Target, an anti-sigma factor antagonist from Cyanophyceae: MSTQILKIYQPATHLLSAADSDDLKGWVHASLQQGVHTLLLDLRNVLFMDSRGLALLLVAHKQAKKMGATLALCGVQEQVLMVLKLSNLHQLFPMYSSPEDYQTSVAS
Starting binder, a minibinder of 72 residues: DDLEKELAIIRIALKRHAKEYRKIIENRYKKYLSDPKISKEMRKIIKKAFKKLLKNSKEDKKAAKKLVKKLQ

Structure prediction before any mutation:
Amino acid sequence: MSTQILKIYQPATHLLSAADSDDLKGWVHASLQQGVHTLLLDLRNVLFMDSRGLALLLVAHKQAKKMGATLALCGVQEQVLMVLKLSNLHQLFPMYSSPEDYQTSVAS
Amino acid sequence: DDLEKELAIIRIALKRHAKEYRKIIENRYKKYLSDPKISKEMRKIIKKAFKKLLKNSKEDKKAAKKLVKKLQ
């Protein structure tokens, strides 16, 4: 069985922006090179997201889609969710409450 | 780099909903700060993030306005 169908990344930042978010881009690129099925981004530390953070998520979504993978989110807090909805991007990302919730949902 | 392309689209979308966007930011800021369990350190972090978010939203509005005028 494949041992690498999921990669999880948890940004330490409290404001998701493009200010030196190179770690996220690098994580996405490296994960896609390994042929993962799902990239799970755990946003539990992110209190706010601005336009640059939204753009980054959209770029990452499109990159994953090109490679046949899915970018999913978990730990999404209320401001981040509302901004995703306001920009009409919320439907692009499968959302789970936690990494454990994702793993339970796919175990059945 | 697709980041600048996507950023331009998002800036126009947020400009269209500028009042709602500002309200969302301010309401969550107030809610985060009203939590009695918040540490003194976390309070400083929230205030710093909010200040930077407001600065960036001003830049977004300015950039979107310029872009709309340039494209007619």

Every structure and every verdict on binding below was computed by a predictive model; nothing was measured.

## Design 1: E20A, Y29M, Y32F

Introduced together into the starting binder, which served as the first working design, E20A, Y29M and Y32F gave a predicted affinity that was compromised. All three sit on the binder's helix 2. Tyr32 had packed against target Leu47 and Phe48 while its side chain hydrogen-bonded to the Leu47 backbone and to Gln77. Phe32 kept the packing but lost both hydrogen bonds, a likely contributor, since phenylalanine has no hydroxyl. Ala20 still touched Leu86, and Met29 lost a marginal contact with Phe48. The edits were not tested separately, and the working design stayed as it was.

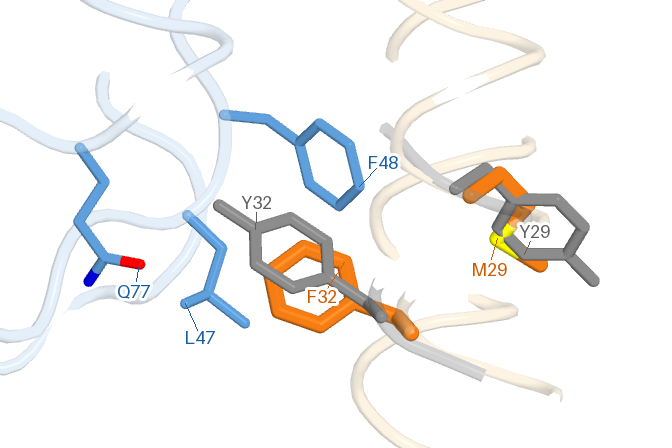
Close-up of Y32F and Y29M, with the old side chains in gray, the new ones in orange and target residues Leu47, Phe48 and Gln77 in blue. In every panel, a dashed line is a polar contact in that particular model; some don't hold up in repeat predictions, and the text doesn't count them.

## Design 2: N56V

As a result of N56V, predicted affinity held. Asn56, on the binder's helix 3, had hydrogen-bonded to target Asp50. Val56 cannot do that through its side chain, and packed against Asp50 instead. Binder Asp2 also gained a contact with Val59. The hydrogen bond was probably worth little more than the packing that replaced it. With no gain predicted, the edit was not carried forward.

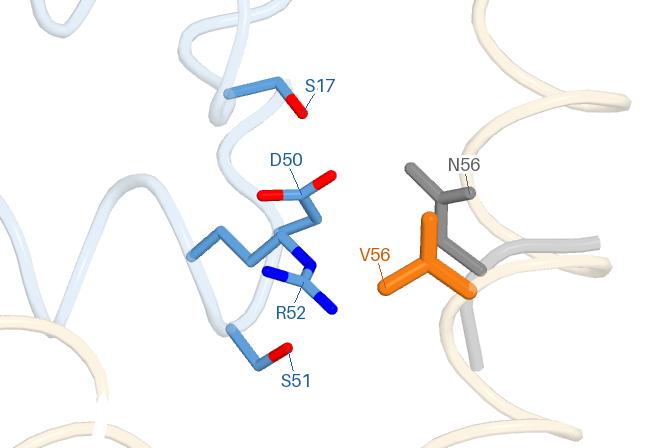
Close-up of N56V beside target residues Ser17, Asp50, Ser51 and Arg52.

## Design 3: A49L

Given A49L, the model expected binding that was essentially unaltered. Ala49, on helix 3, had touched only Phe48 of the target. The larger Leu49 reached His14 and Leu15 as well, and binder Lys31 formed a salt bridge with Glu78. Against that, Tyr32 lost its hydrogen bond to the Leu47 backbone and Ile45 lost its packing on His14. Gains and losses may have offset each other. The working design kept Ala49.

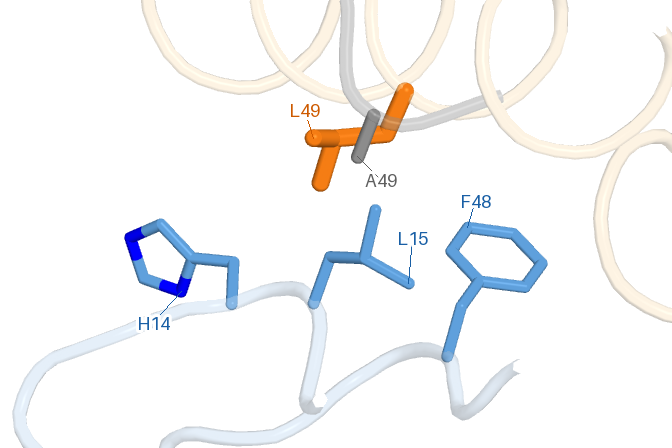
Close-up of A49L beside target residues His14, Leu15 and Phe48.

## Design 4: L53F

Modeling suggested that, upon L53F, the binder lost affinity for the target. Leu53, on helix 3, had packed on target Phe48 and Asp50. Phe53 kept Asp50 and gained Leu15, but no longer packed on Phe48. Elsewhere, Tyr32 lost its hydrogen bond to the Leu47 backbone and Ile46 its packing on Leu47. The bulkier ring probably suited this spot less well than leucine. The working design kept Leu53.

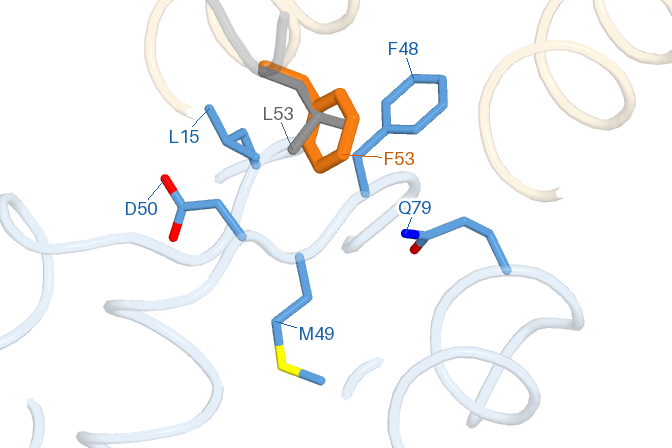
Close-up of L53F beside target residues Leu15, Phe48, Met49, Asp50 and Gln79.

## Design 5: I24R, F50R, L53R

The likely effect of I24R, F50R and L53R together was that binding got much weaker. Ile24, on helix 2, had packed on target Gln79 and Met82; on helix 3, Leu53 had packed on Phe48 and Asp50, while Phe50 had only grazed Phe48. With the arginines in place, the model could not settle on a reliable arrangement, so there are no new contacts to read. Putting charge where greasy side chains had packed is a plausible cause, but the three edits cannot be separated. None was kept.

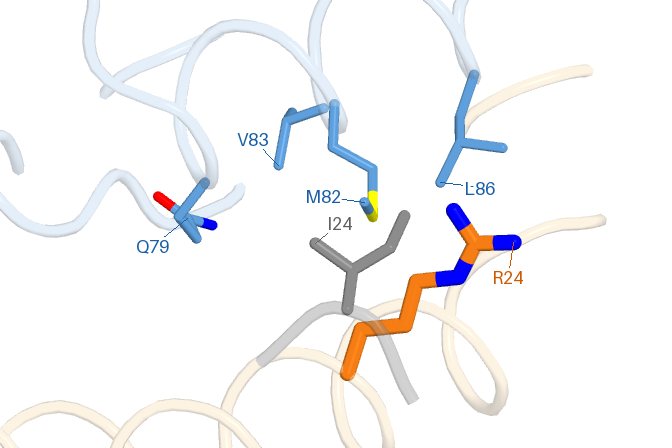
Close-up of I24R beside target residues Gln79, Met82, Val83 and Leu86.

## Design 6: L7E

Introduced into the binder, L7E gave a predicted affinity that was severely compromised. Leu7, on helix 1, had packed on target Ser51, Arg52 and Ala55. Glu7 gained a salt bridge with Arg52 and still touched Ala55, but lost Ser51, and neighboring Glu6 lost its own contact with Ala55. The new salt bridge apparently did not repay the cost of replacing a greasy side chain with a charged one. The working design kept Leu7.

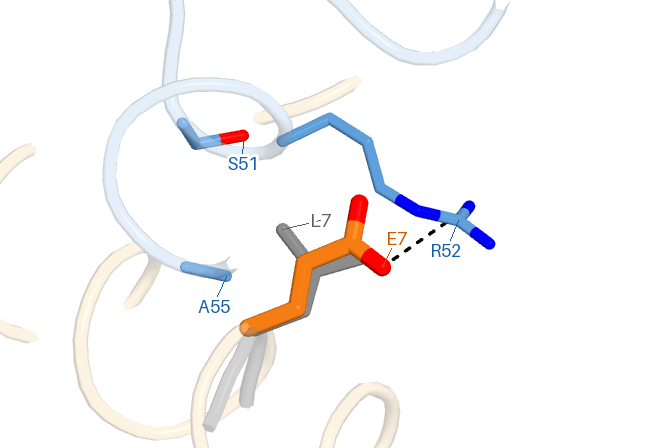
Close-up of L7E beside target residues Ser51, Arg52 and Ala55.

## Design 7: D60E

As a result of D60E, predicted affinity decreased. Asp60, on helix 3, had hydrogen-bonded to target Ser51. Glu60 kept that bond and added a salt bridge with Arg52, so the contacts do not explain the decline. The extra length of glutamate may carry a cost that they do not show. Asp60 stayed.

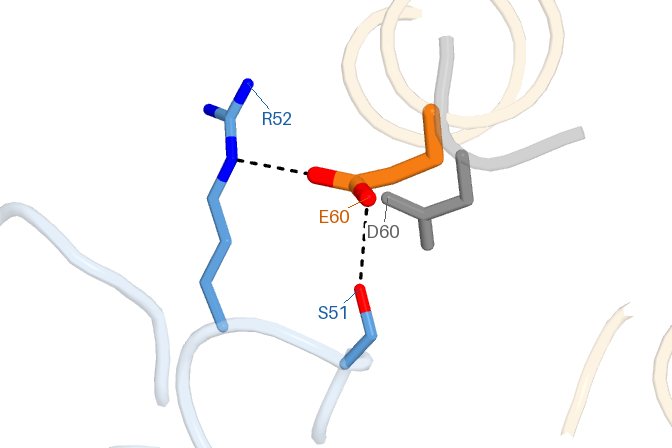
Close-up of D60E beside target residues Ser51 and Arg52.

## Design 8: R11N

Given R11N, the model expected binding that was diminished. Arg11, on helix 1, sat close to target Arg52, an apparently unfavorable pairing of like charges. Asn11 removed it and hydrogen-bonded to Ser51, while Leu14 gained packing on Leu86. The one recorded loss was Ile46's packing on Leu47, which hardly accounts for the result. The contacts leave it unexplained, and Arg11 stayed.

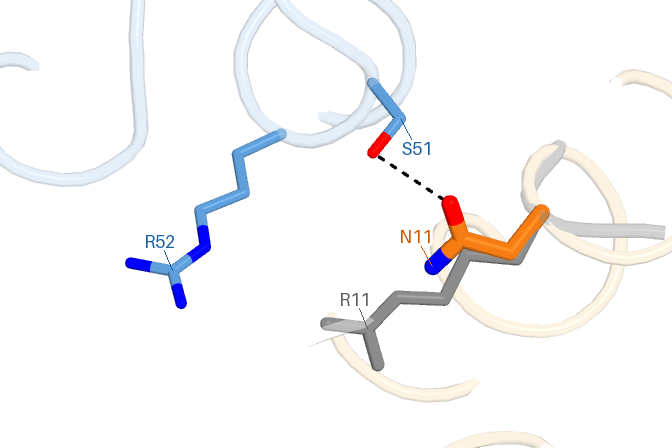
Close-up of R11N beside target residues Ser51 and Arg52.

## Design 9: L14I, Y21F, D60E

Modeling suggested that, upon L14I, Y21F and D60E together, the binder lost much of its affinity for the target. Ile14, on helix 1, still packed on target Ser51, and Phe21, on helix 2, still packed on Val83 and Leu86. On helix 3, Glu60 swapped its hydrogen bond to Ser51 for a salt bridge with Arg52. Leu3, Ile10 and Ile46 each lost a greasy contact. D60E had lowered the prediction alone, so it probably contributed here, but the shares of the other two are unknown. The working design did not change.

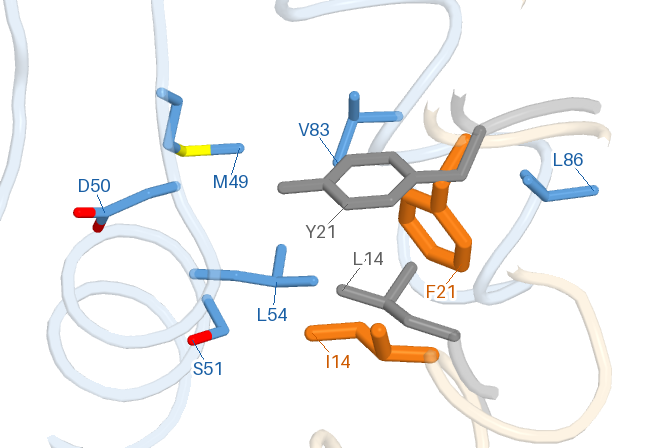
Close-up of Y21F and L14I beside target residues Met49, Asp50, Ser51, Leu54, Val83 and Leu86.

## Design 10: D2P, L53V, E59T

The likely effect of D2P, L53V and E59T together was that binding got much weaker. Asp2, on helix 1, had barely met target Val59. On helix 3, Leu53 had packed on Phe48 and Asp50, and Glu59 had formed a salt bridge with Arg52. No dependable arrangement was predicted for the new side chains. Threonine has no charge to offer Arg52, which may be part of the cause, but the edits were never split. All three were dropped.

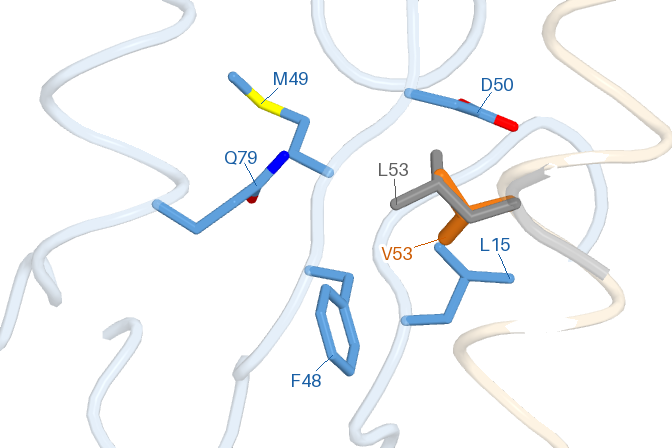
Close-up of L53V beside target residues Leu15, Phe48, Met49, Asp50 and Gln79.

## Design 11: K31Y, I45L, E59W

Introduced together into the binder, K31Y, I45L and E59W gave a predicted affinity that was severely compromised. On helix 3, Leu45 still packed on target His14, as Ile45 had, but Trp59 lost the salt bridge with Arg52 and found no lasting partner. On helix 2, Tyr31 lost Lys31's slight contact with Glu78. Losing the charge at position 59 is again a plausible contributor, though not an isolated one. The working design stood.

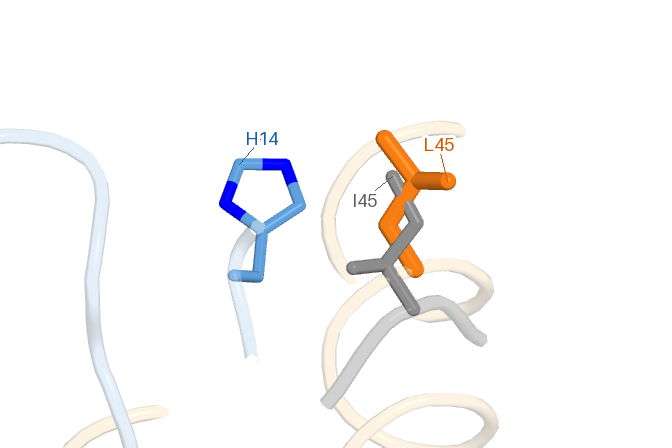
Close-up of I45L beside target residue His14.

## Design 12: E6D, L7Y, I45N

As a result of E6D, L7Y and I45N together, predicted affinity decreased. On helix 1, Asp6 kept its salt bridge with target Lys62 and its contact with Leu58, but lost Ala55 and Val59. Tyr7 kept all of Leu7's contacts and added a hydrogen bond to Arg52. On helix 3, Asn45 still met His14. The shorter Asp6 may have given up useful packing, but no single edit can be blamed. None was carried forward.

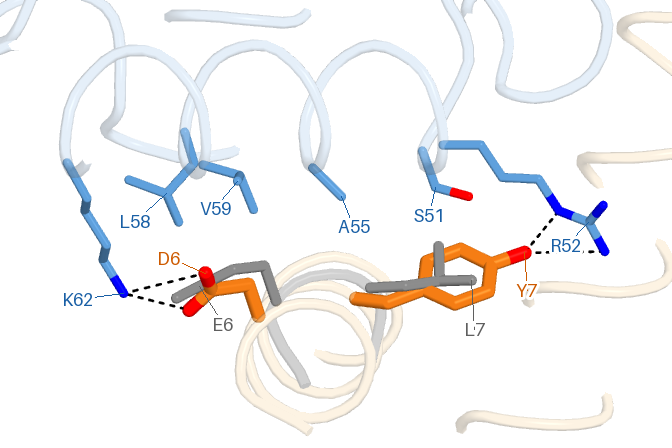
Close-up of E6D and L7Y beside target residues Ser51, Arg52, Ala55, Leu58, Val59 and Lys62.

## Design 13: L3F, L53E, D60S

Given L3F, L53E and D60S together, the model expected binding that was greatly diminished. Phe3, on helix 1, kept target Ala55 and Leu56 and added Arg52. On helix 3, Glu53 formed hydrogen bonds to Ser51 but lost Phe48 and sat near Asp50, while Ser60 lost Asp60's hydrogen bond to Ser51. Repulsion between Glu53 and Asp50 is a likely contributor, though the edits were not separated. The working design remained unchanged.

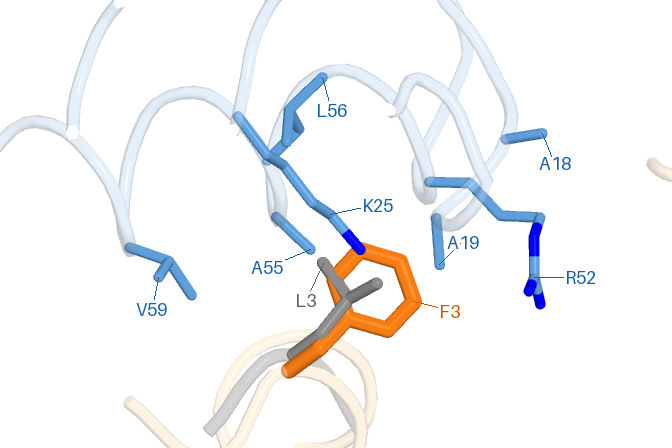
Close-up of L3F beside target residues Ala18, Ala19, Lys25, Arg52, Ala55, Leu56 and Val59.

## Design 14: R28S

Modeling suggested that, upon R28S, the binder gained affinity for the target. Arg28, on helix 2, had packed on target Glu78 and Gln79 and formed a salt bridge with Glu78. Ser28 kept only Gln79, but Lys31 took over the salt bridge, and Tyr32 now packed on Glu78 too. With Lys31 supplying the positive charge, Arg28 was probably dispensable; why its removal should help is less clear. R28S was carried forward into the working design.

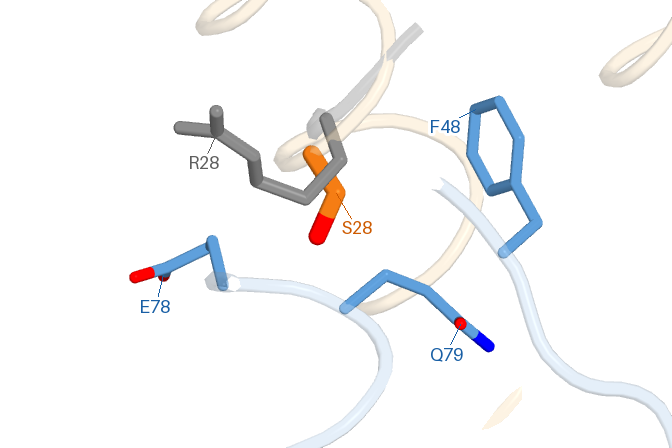
Close-up of R28S beside target residues Phe48, Glu78 and Gln79.

## Design 15: E20K

The likely effect of E20K, made on the design carrying R28S, was that binding got neither stronger nor weaker. Glu20, on helix 2, had packed on target Leu86, and Lys20 did the same. The sign of the charge seems to matter little beside a greasy leucine. Glu20 stayed.

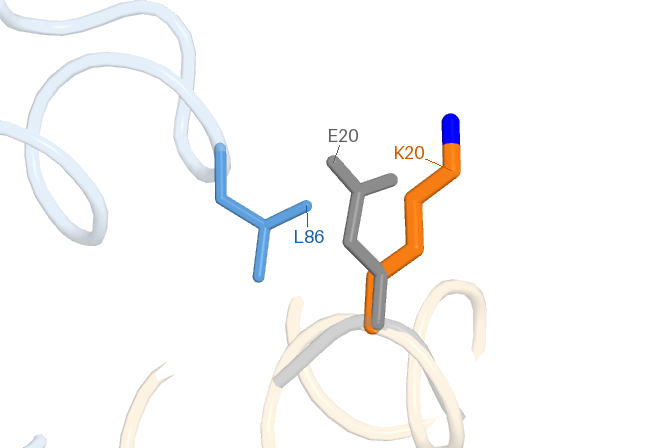
Close-up of E20K beside target residue Leu86.

## Design 16: D1S, E6A, A49I

Introduced together into the binder carrying R28S, D1S, E6A and A49I gave a predicted affinity that was improved. Position 1, in the loop before helix 1, had no lasting target contact before or after. On helix 1, Ala6 kept target Ala55 and Leu58 but gave up Val59 and the salt bridge with Lys62. On helix 3, Ile49 added His14 and Leu15 to Ala49's contact with Phe48. That extra greasy packing may have helped, but the edits were not separated. All three joined the working design.

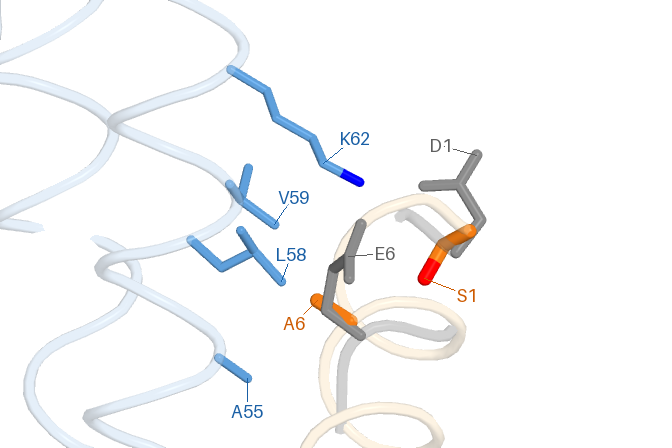
Close-up of E6A and D1S beside target residues Ala55, Leu58, Val59 and Lys62.

## What this target wants from a binder

The last working design was the best overall, predicted to bind better than the start. It carries D1S, E6A, R28S and A49I.

Final binder: SDLEKALAIIRIALKRHAKEYRKIIENSYKKYLSDPKISKEMRKIIKKIFKKLLKNSKEDKKAAKKLVKKLQ

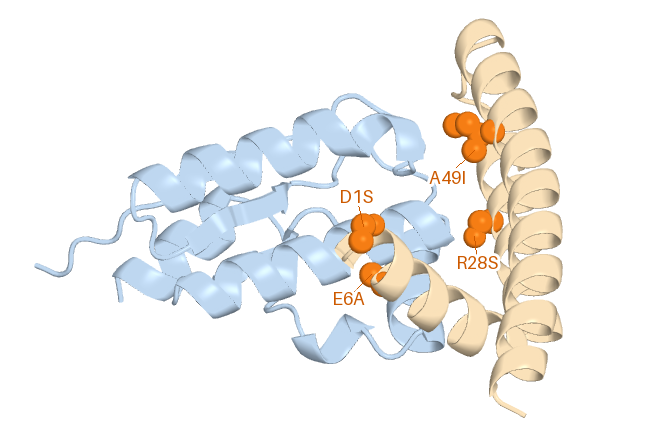
The whole final complex, with the target in pale blue, the binder in pale orange and the side chains that differ from the start as orange spheres.

The predictions favor a greasy face on helix 1, where Leu3, Leu7, Ile10 and Leu14 meet the target around Ser51, Ala55, Leu56 and Leu86. Position 7 should stay leucine: glutamate alone was predicted to be very costly. Alanine is acceptable at position 6, at least alongside D1S and A49I. Arg11 is best left alone, for reasons the contacts do not reveal.

On helix 2, the predictions favor keeping Tyr21, Ile24 and Tyr32, though their replacements were tried only in groups. Serine at 28 works with Lys31 facing Glu78. Position 20 takes glutamate or lysine equally well.

On helix 3, leucine is favored at 53: phenylalanine was predicted to be weaker alone, and valine, arginine and glutamate appeared only in groups that fared much worse. Position 49 accepts larger greasy side chains, with leucine neutral and isoleucine part of an improved group. Position 56 tolerates asparagine or valine. An acid at 59 can pair with Arg52, and aspartate is preferred to glutamate at 60.

Avoid placing charge in the greasy contacts, and don't assume that an added hydrogen bond or salt bridge will help: L7E, D60E and R11N each gained one and were still predicted to bind less well.